The target is a Streptococcus protein annotated as cingulin: MDKLEEIQVKIKKQEEGLWSLEDDYRTAKRKIEESYENLDDNRSQLTRLYEEFENIAYDFGRQNSGDDGEHHQFLMLLESYAVETRSEYFRQYAKIEAKDEELQTQYRKERSRLEKELEESYSRRRNLYELEREQKKC

The starting nanobody, numbered sequentially along its chain: QVQLVESGGGLVQPGGSLRLSCAASGFTFSDYMMNWYRQVPGQGLEWVTSIRKDGDTAYADSVKGRFTVSRDNPKSTVSLQMNSLKPEDTGVYYCMALEFIFGITQHWGQGTQVTVSS

Folding the sequences together gives this model.
Amino acid sequence: MDKLEEIQVKIKKQEEGLWSLEDDYRTAKRKIEESYENLDDNRSQLTRLYEEFENIAYDFGRQNSGDDGEHHQFLMLLESYAVETRSEYFRQYAKIEAKDEELQTQYRKERSRLEKELEESYSRRRNLYELEREQKKC
Amino acid sequence: QVQLVESGGGLVQPGGSLRLSCAASGFTFSDYMMNWYRQVPGQGLEWVTSIRKDGDTAYADSVKGRFTVSRDNPKSTVSLQMNSLKPEDTGVYYCMALEFIFGITQHWGQGTQVTVSS
């Protein structure tokens, strides 16, 4: 098999691999963006829930008059629930950030590796082409 | 910084009146439900009254008809008019601002002493 033909096939496969890496990265970044958008929707829903807690706290006082400290205890319960749900929101946010950072790190690492291999293949093809030119002169 | 400062407490005879005031700073007062609580010695915090952003009010049964809560949004103050005071109204009265912006946060004042005694 002709060595020039072998390197040209290798280069084509390497170029296709680089295109595939780019497509995979764009797809993964799009999913990360969707995750952020979904989390932003969840934040909006939590905000509306906490605003409804105002109505619940107010109605509790109107309906449960005369209890000894139960109004404040109920308010502490609502606050505890709000702390838990807000903490879960930030935990999910941190997970998305971690996935995004790992994605970027793996992409840069793999792209650098493939670009180096492709440059080595281009250099080899140039040398084989020059050798072919020298043989024809003669 | 968020600050709530109560004033107007004191000693009064049964049947008398007091007007408590709570001055607020460091936040957008008009966005908050404002509350009065009282601490009777040896007991937990007792809710007294709430006033919503739109001016709606609610009262504990023990003070209904005797106490009136009001707010002055331009002055960032909430007031509690206490009439027909009884010995059982004795306690430390606290102003509390309840914030619902992505969570629930309680902002408390230092309290003002009300003593109803002969």

All structures and binding effects described here are computed, not measured.

## Candidate 1

With valine in place of both Ile104 and Gln106 in the binder's CDR3 loop, predicted affinity is much lower. In the parent, Ile104 rests against target Phe53, Leu78, Glu79 and Ala82, while Gln106 hydrogen-bonds to target His72 and Glu79. Valine is shorter than either and has no polar group, but without a reliable pose neither substitution can be singled out.

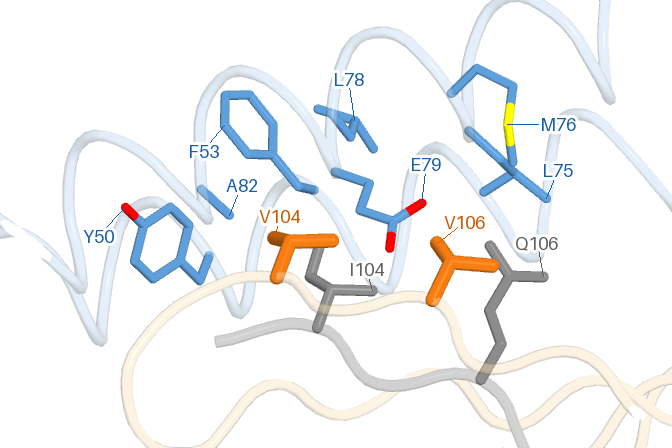
Valines at 104 and 106 near target Phe53, Leu78 and Glu79, with old side chains gray, new ones orange and target residues blue. Dashes in these pictures mark polar contacts in a single prediction; the description keeps to bonds found in a majority of the models.

## Candidate 2

Arginine in place of Gln106, alone, makes the modelled interface deteriorate sharply. A positive charge might seem to suit target Glu79, yet no convincing complex forms. Arginine may be too long to reproduce glutamine's bonds.

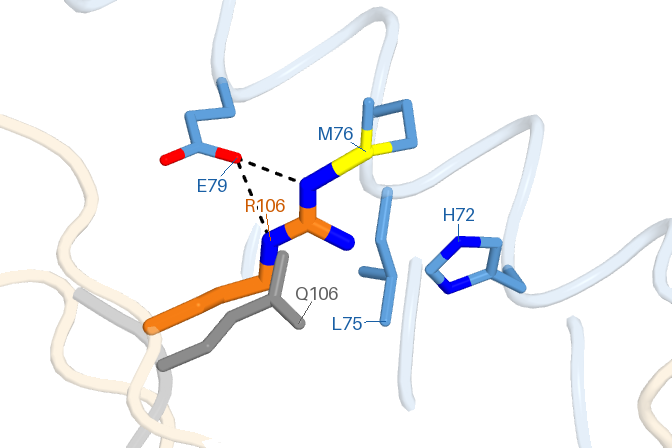
Arginine at 106 with target His72 and Glu79.

## Candidate 3

Leucine in place of Gln106 gives far lower predicted affinity. Its side chain cannot hydrogen-bond, and the binder finds no dependable pose, suggesting that this parent relies on glutamine's links to target His72 and Glu79.

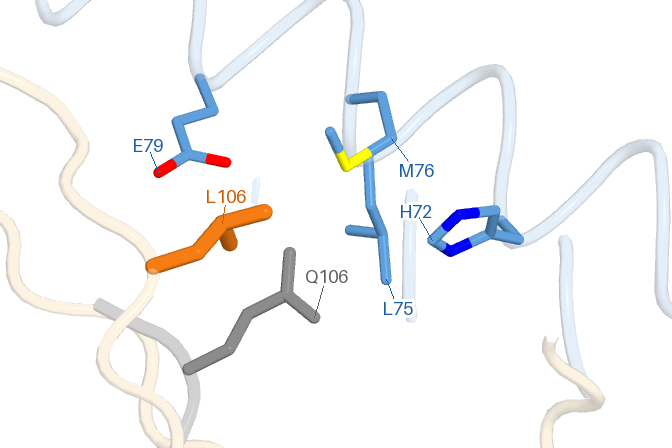
Leucine at 106 with target His72, Leu75 and Glu79.

## Candidate 4

This candidate has leucine in place of Arg52 in CDR2, tryptophan in place of Phe102 and histidine in place of Gln106. The modelled interface deteriorates badly, leaving the pose uncertain. Leucine cannot keep Arg52's hydrogen bond to target Asn55, and tryptophan may crowd Phe102's site among target Arg43, Leu46, Tyr50, Arg86, Tyr89 and Phe90.

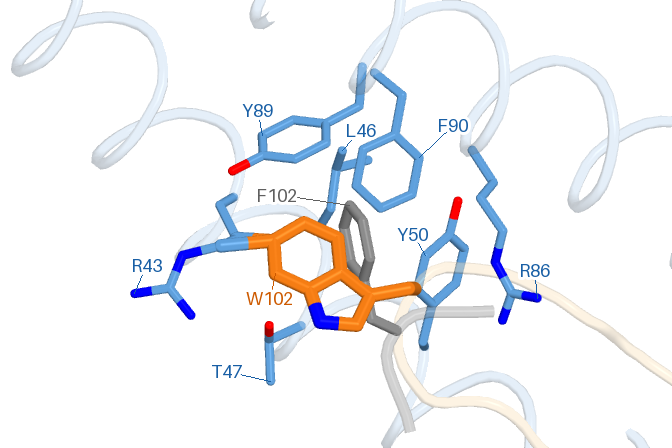
Tryptophan at 102 among target Leu46, Tyr50, Tyr89 and Phe90.

## Candidate 5

Phenylalanine in place of Ser50, serine in place of Leu98 and threonine in place of Ile104 leave predicted affinity much lower. No trustworthy pose emerges. Smaller polar groups probably pack less well against target Leu75 and Phe53, and a bulky ring may not fit where Ser50 only grazes target Tyr58.

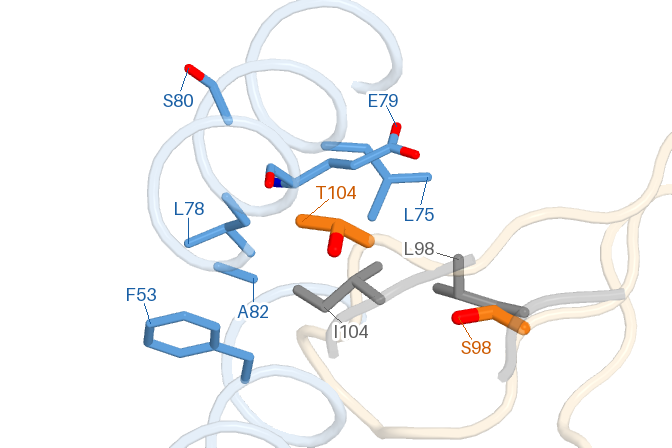
Thr104 and Ser98 laid onto the earlier pose, near target Phe53, Leu75 and Leu78.

## Candidate 6

With glycine in place of Ile101 and phenylalanine in place of Ile104, the modelled interface improves. Ile101 had no consistent contact, whereas the backbones of Gly101 and Gly103 now hydrogen-bond to target Arg86. Binder Phe100 gains target Leu78, and binder Thr105 meets target Glu79.

Phe104 itself only brushes target Arg86, and Gln106 loses its bond to target His72, so the benefit may come from reshaping the loop. This becomes the parent.

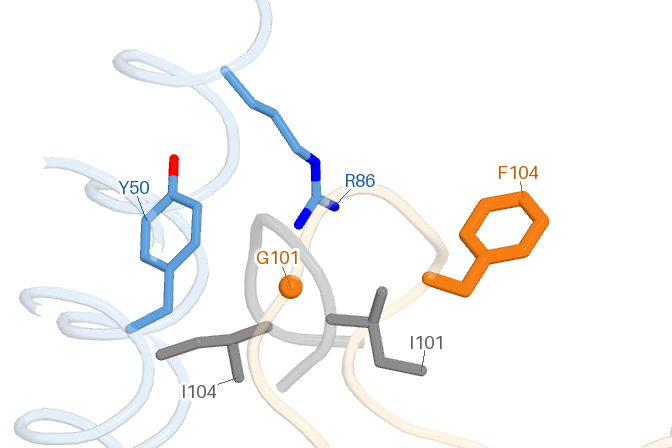
Phe104 and Gly101 with target Tyr50 and Arg86, the old binder laid onto the new pose.

## Candidate 7

Predicted affinity is far lower with tyrosine in place of Phe100 and phenylalanine in place of Gly101. The pose is unresolved. Tyrosine adds a hydroxyl to a ring nestled against target Tyr50, Phe53, Glu54 and Leu78, while bulk at 101 could disturb the backbone bond to target Arg86.

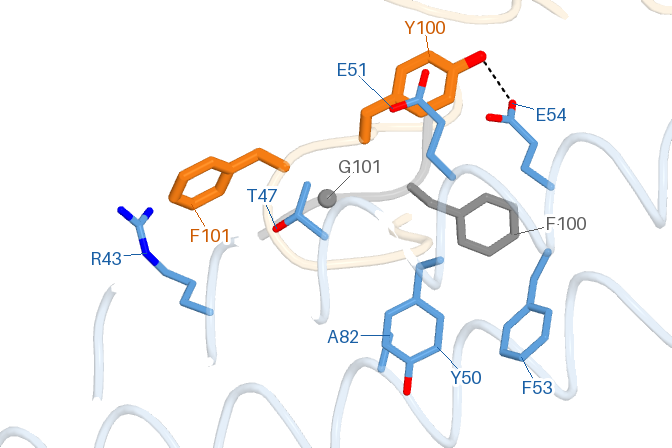
Tyr100 and Phe101 near target Tyr50, Phe53 and Glu54.

## Candidate 8

Glycine in place of Asp56 and isoleucine in place of Leu98 make the modelled interface deteriorate. Position 56 still skims target Tyr58, and 98 still meets target Leu75. Elsewhere, new backbone bonds form, but binder Met33 and Ser50 stop packing against target Tyr58, and Phe100 leaves target Tyr50. Those losses may outweigh the gains.

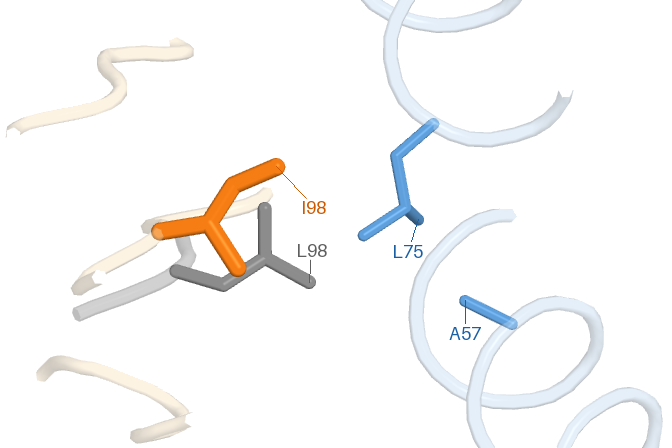
Isoleucine at 98 with target Ala57 and Leu75.

## Candidate 9

Methionine in place of Leu98 brings much lower predicted affinity and no credible pose. Both side chains are hydrophobic, so leucine's particular shape probably matters beside target Leu75.

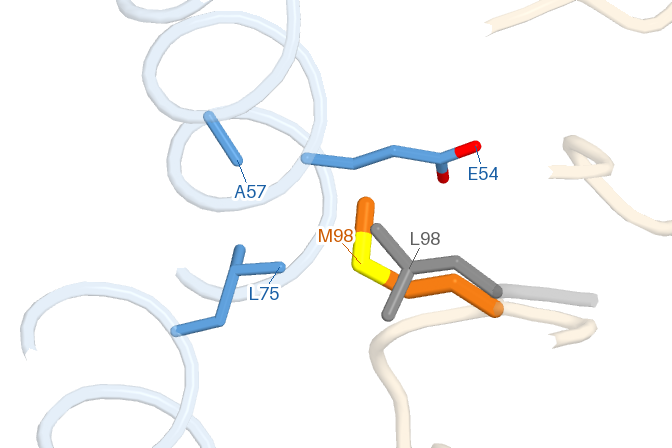
Methionine at 98 with target Glu54, Ala57 and Leu75.

## Candidate 10

With leucine in place of Gly101, the modelled interface deteriorates. The backbone bond at 101 moves from target Arg86 to Thr47. Binder Phe104 gains target Phe53 and Leu75, but Phe100 trades target Phe53 and Leu78 for Glu51, and Lys53 loses its salt bridge to target Glu54. Glycine likely permits a better loop shape.

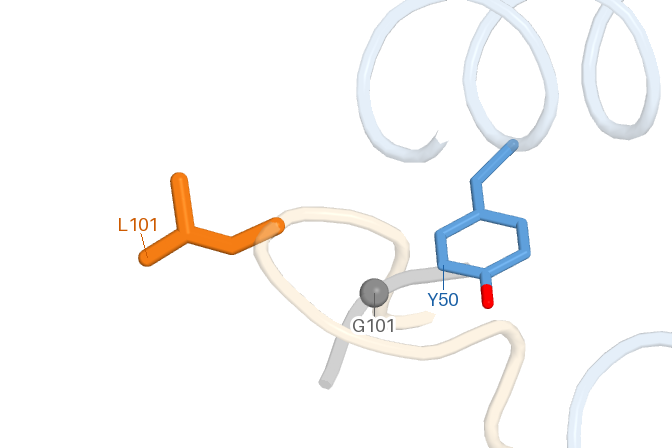
Leucine at 101 with target Tyr50.

## Candidate 11

Threonine in place of Ser50, asparagine in place of Leu98 and leucine in place of Phe100 give far lower predicted affinity. The binder has no clear placement. A polar amide beside target Leu75 and the loss of a ring beside target Tyr50 and Phe53 are both plausible causes.

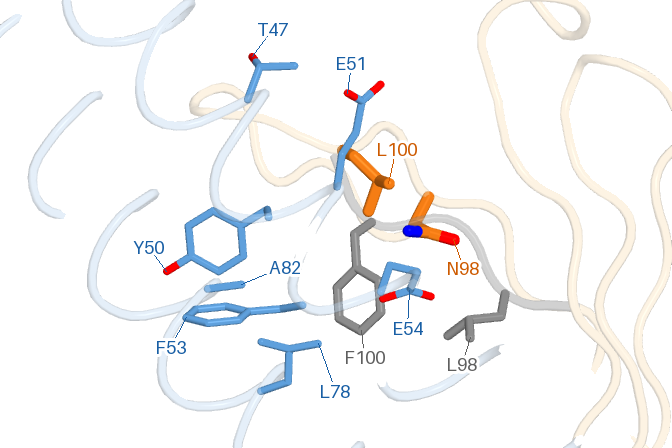
Leu100 and Asn98 near target Tyr50, Phe53 and Leu78.

## Candidate 12

The modelled interface deteriorates severely with leucine in place of Asp56, histidine in place of Ala58 and histidine in place of Gln106. No firm pose remains. Histidine may be too large for Ala58's spot against target Tyr58 and Arg62, and Gln106's bond to target Glu79 is also at stake.

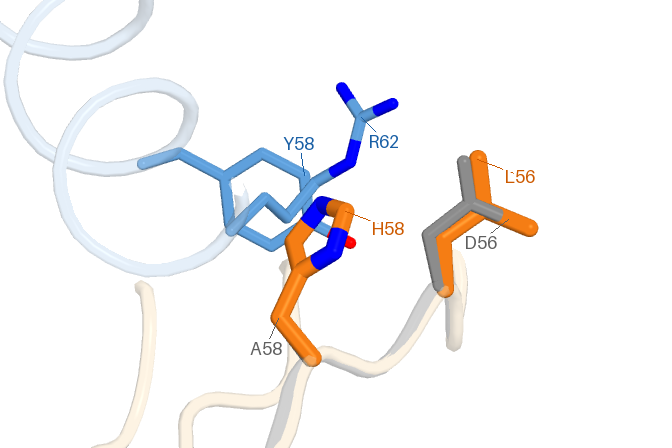
His58 and Leu56 laid onto the earlier pose, beside target Tyr58 and Arg62.

## Candidate 13

Here the binder has tyrosine in place of Lys53, valine in place of Phe102 and aspartate in place of Thr105. Predicted affinity is much lower, and the pose is in doubt. Valine would probably underfill Phe102's site, aspartate could repel target Glu79, and tyrosine cannot form lysine's salt bridge to target Glu54.

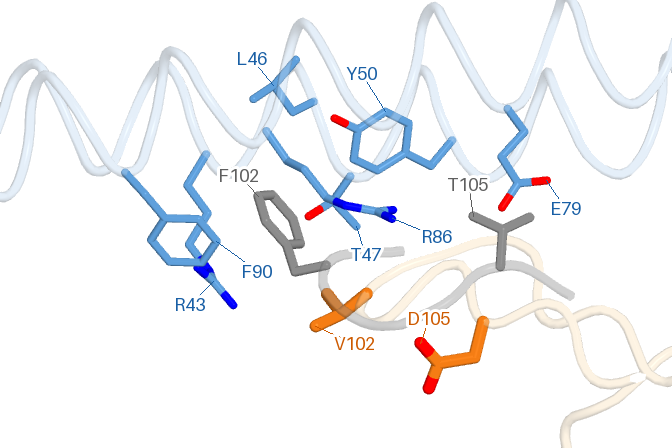
Val102 and Asp105 laid onto the earlier pose, near target Tyr50, Glu79, Arg86 and Phe90.

## Candidate 14

Arginine in place of Tyr59 and methionine in place of Phe100 yield lower predicted affinity. Position 59 remains marginal, just reaching target Ser65. Met100 keeps target Glu54 but loses Tyr50, Phe53 and Leu78, and Gly101's bond to target Arg86 disappears. Extra packing by Phe104 apparently does not compensate.

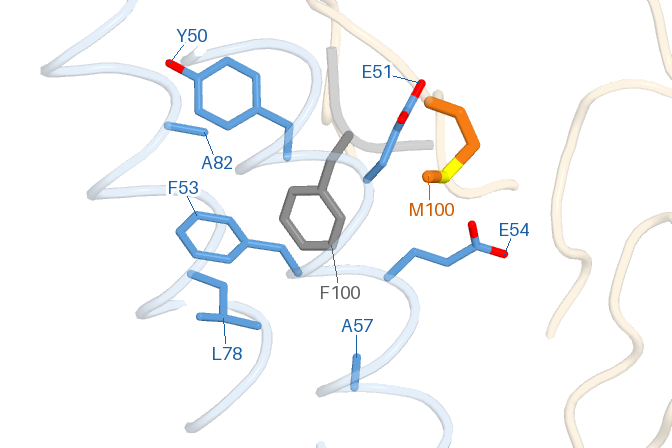
Methionine at 100 with target Tyr50, Phe53, Glu54 and Leu78.

## Candidate 15

With serine in place of Asp31 in CDR1, isoleucine in place of Glu99 and leucine in place of Gln106, the modelled interface improves. Leu106 lies against target Leu75 and Glu79 and bonds to Glu79 through its backbone. Binder Met33 and Trp47 gain backbone bonds to target Glu54 and Asp67, though Lys53's salt bridge is lost.

Positions 31 and 99 make no lasting contact, but removing their negative charges may help near an acidic surface. Leucine at 106 fared poorly in candidate 3, so context evidently matters. All three substitutions pass into the new parent.

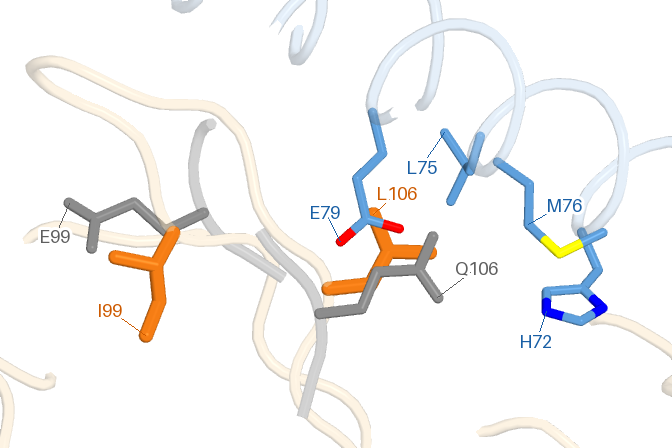
Leu106 and Ile99, with target His72, Leu75 and Glu79.

## Candidate 16

Glutamine in place of Thr57, arginine in place of Phe100 and glycine in place of Leu106 make predicted affinity far lower. The backbone bonds at 57 and 106 survive, and Arg100 forms a salt bridge with target Glu54. However, packing against target Tyr50, Leu75 and Glu79 is lost at 100 and 106, suggesting that a charge pair cannot replace it.

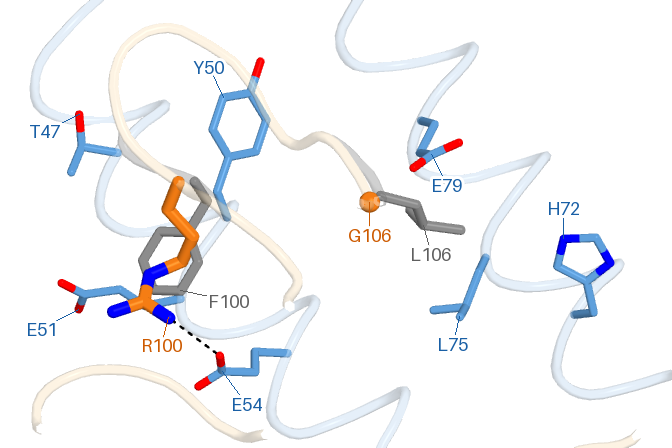
Arg100 and Gly106 with target Tyr50, Glu54, Leu75 and Glu79.

## Candidate 17

Serine in place of Lys53 improves the modelled interface, and is carried forward. By now lysine only grazes target Glu51, and serine makes no regular contact. Binder Phe102 gains packing on target Leu46 and a backbone bond to Arg86, while Met33 leaves target Glu54 and Leu98 leaves target Leu75. The effect seems indirect, and the contacts do not fully explain it.

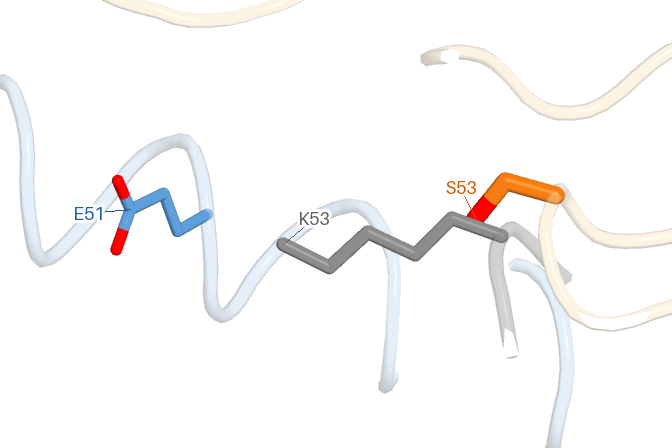
Serine at 53 with target Glu51.

## Candidate 18

With isoleucine in place of Tyr59 and leucine in place of Phe104, predicted affinity is lower. Ile59 scarcely reaches target Ser65. Leu104 keeps the ring's contacts with target Tyr50, Phe53 and Glu79 but misses Leu78, and binder Arg52 loses its salt bridge to target Glu54. Regained contacts at Met33 and Phe100 apparently fall short.

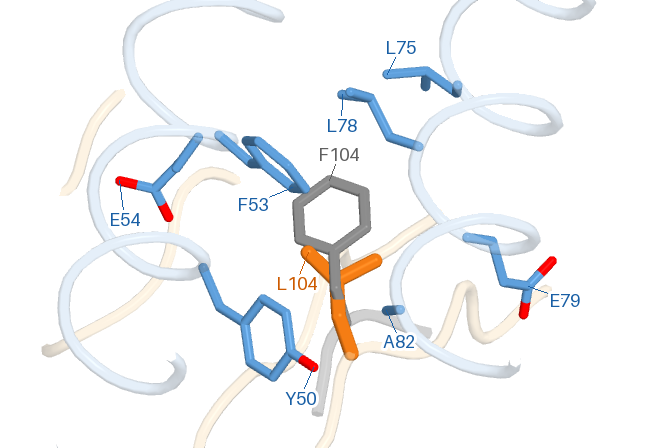
Leucine at 104 with target Tyr50, Phe53, Leu78 and Glu79.

## What the predictions favor

Candidate 17 is the best overall, carrying Ser31, Ser53, Ile99, Gly101, Phe104 and Leu106. Its predicted affinity is far higher than the starting design's, though its modelled interface is only moderately certain.

Final sequence: QVQLVESGGGLVQPGGSLRLSCAASGFTFSSYMMNWYRQVPGQGLEWVTSIRSDGDTAYADSVKGRFTVSRDNPKSTVSLQMNSLKPEDTGVYYCMALIFGFGFTLHWGQGTQVTVSS

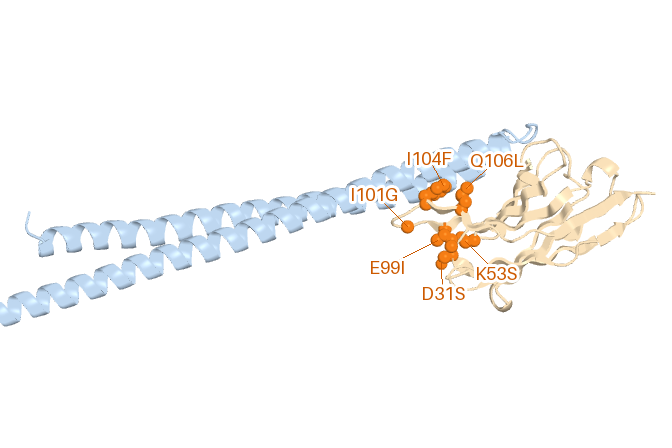
The final complex, with the target pale blue, the binder pale orange and side chains that differ from the start as orange spheres.

The predictions favor a hydrophobic CDR3 lying along the target's helices. Phe102 sits among target Leu46, Tyr89 and Phe90, Phe104 covers target Tyr50, Phe53 and Leu78, and Phe100 rests on target Glu51 and Glu54. Glycine suits 101 and leucine suits 98. At 106, the starting loop prefers glutamine, while the remodelled binder accommodates leucine against target Leu75 and Glu79.

Outside that loop, the modelled binder uses Arg52 to bond with target Glu54 and Asn55, Met33 and the small Ser50 and Ala58 to surround target Tyr58, and framework Tyr37, Leu45, Trp47 and Trp108 to hold target His71 and His72.

The predictions argue against bulk at 101 and against even conservative swaps at 98. Replacing the rings at 100, 102 or 104 also looks unfavorable, although those substitutions always came with others. A new salt bridge appears to be a poor trade for well-fitted packing.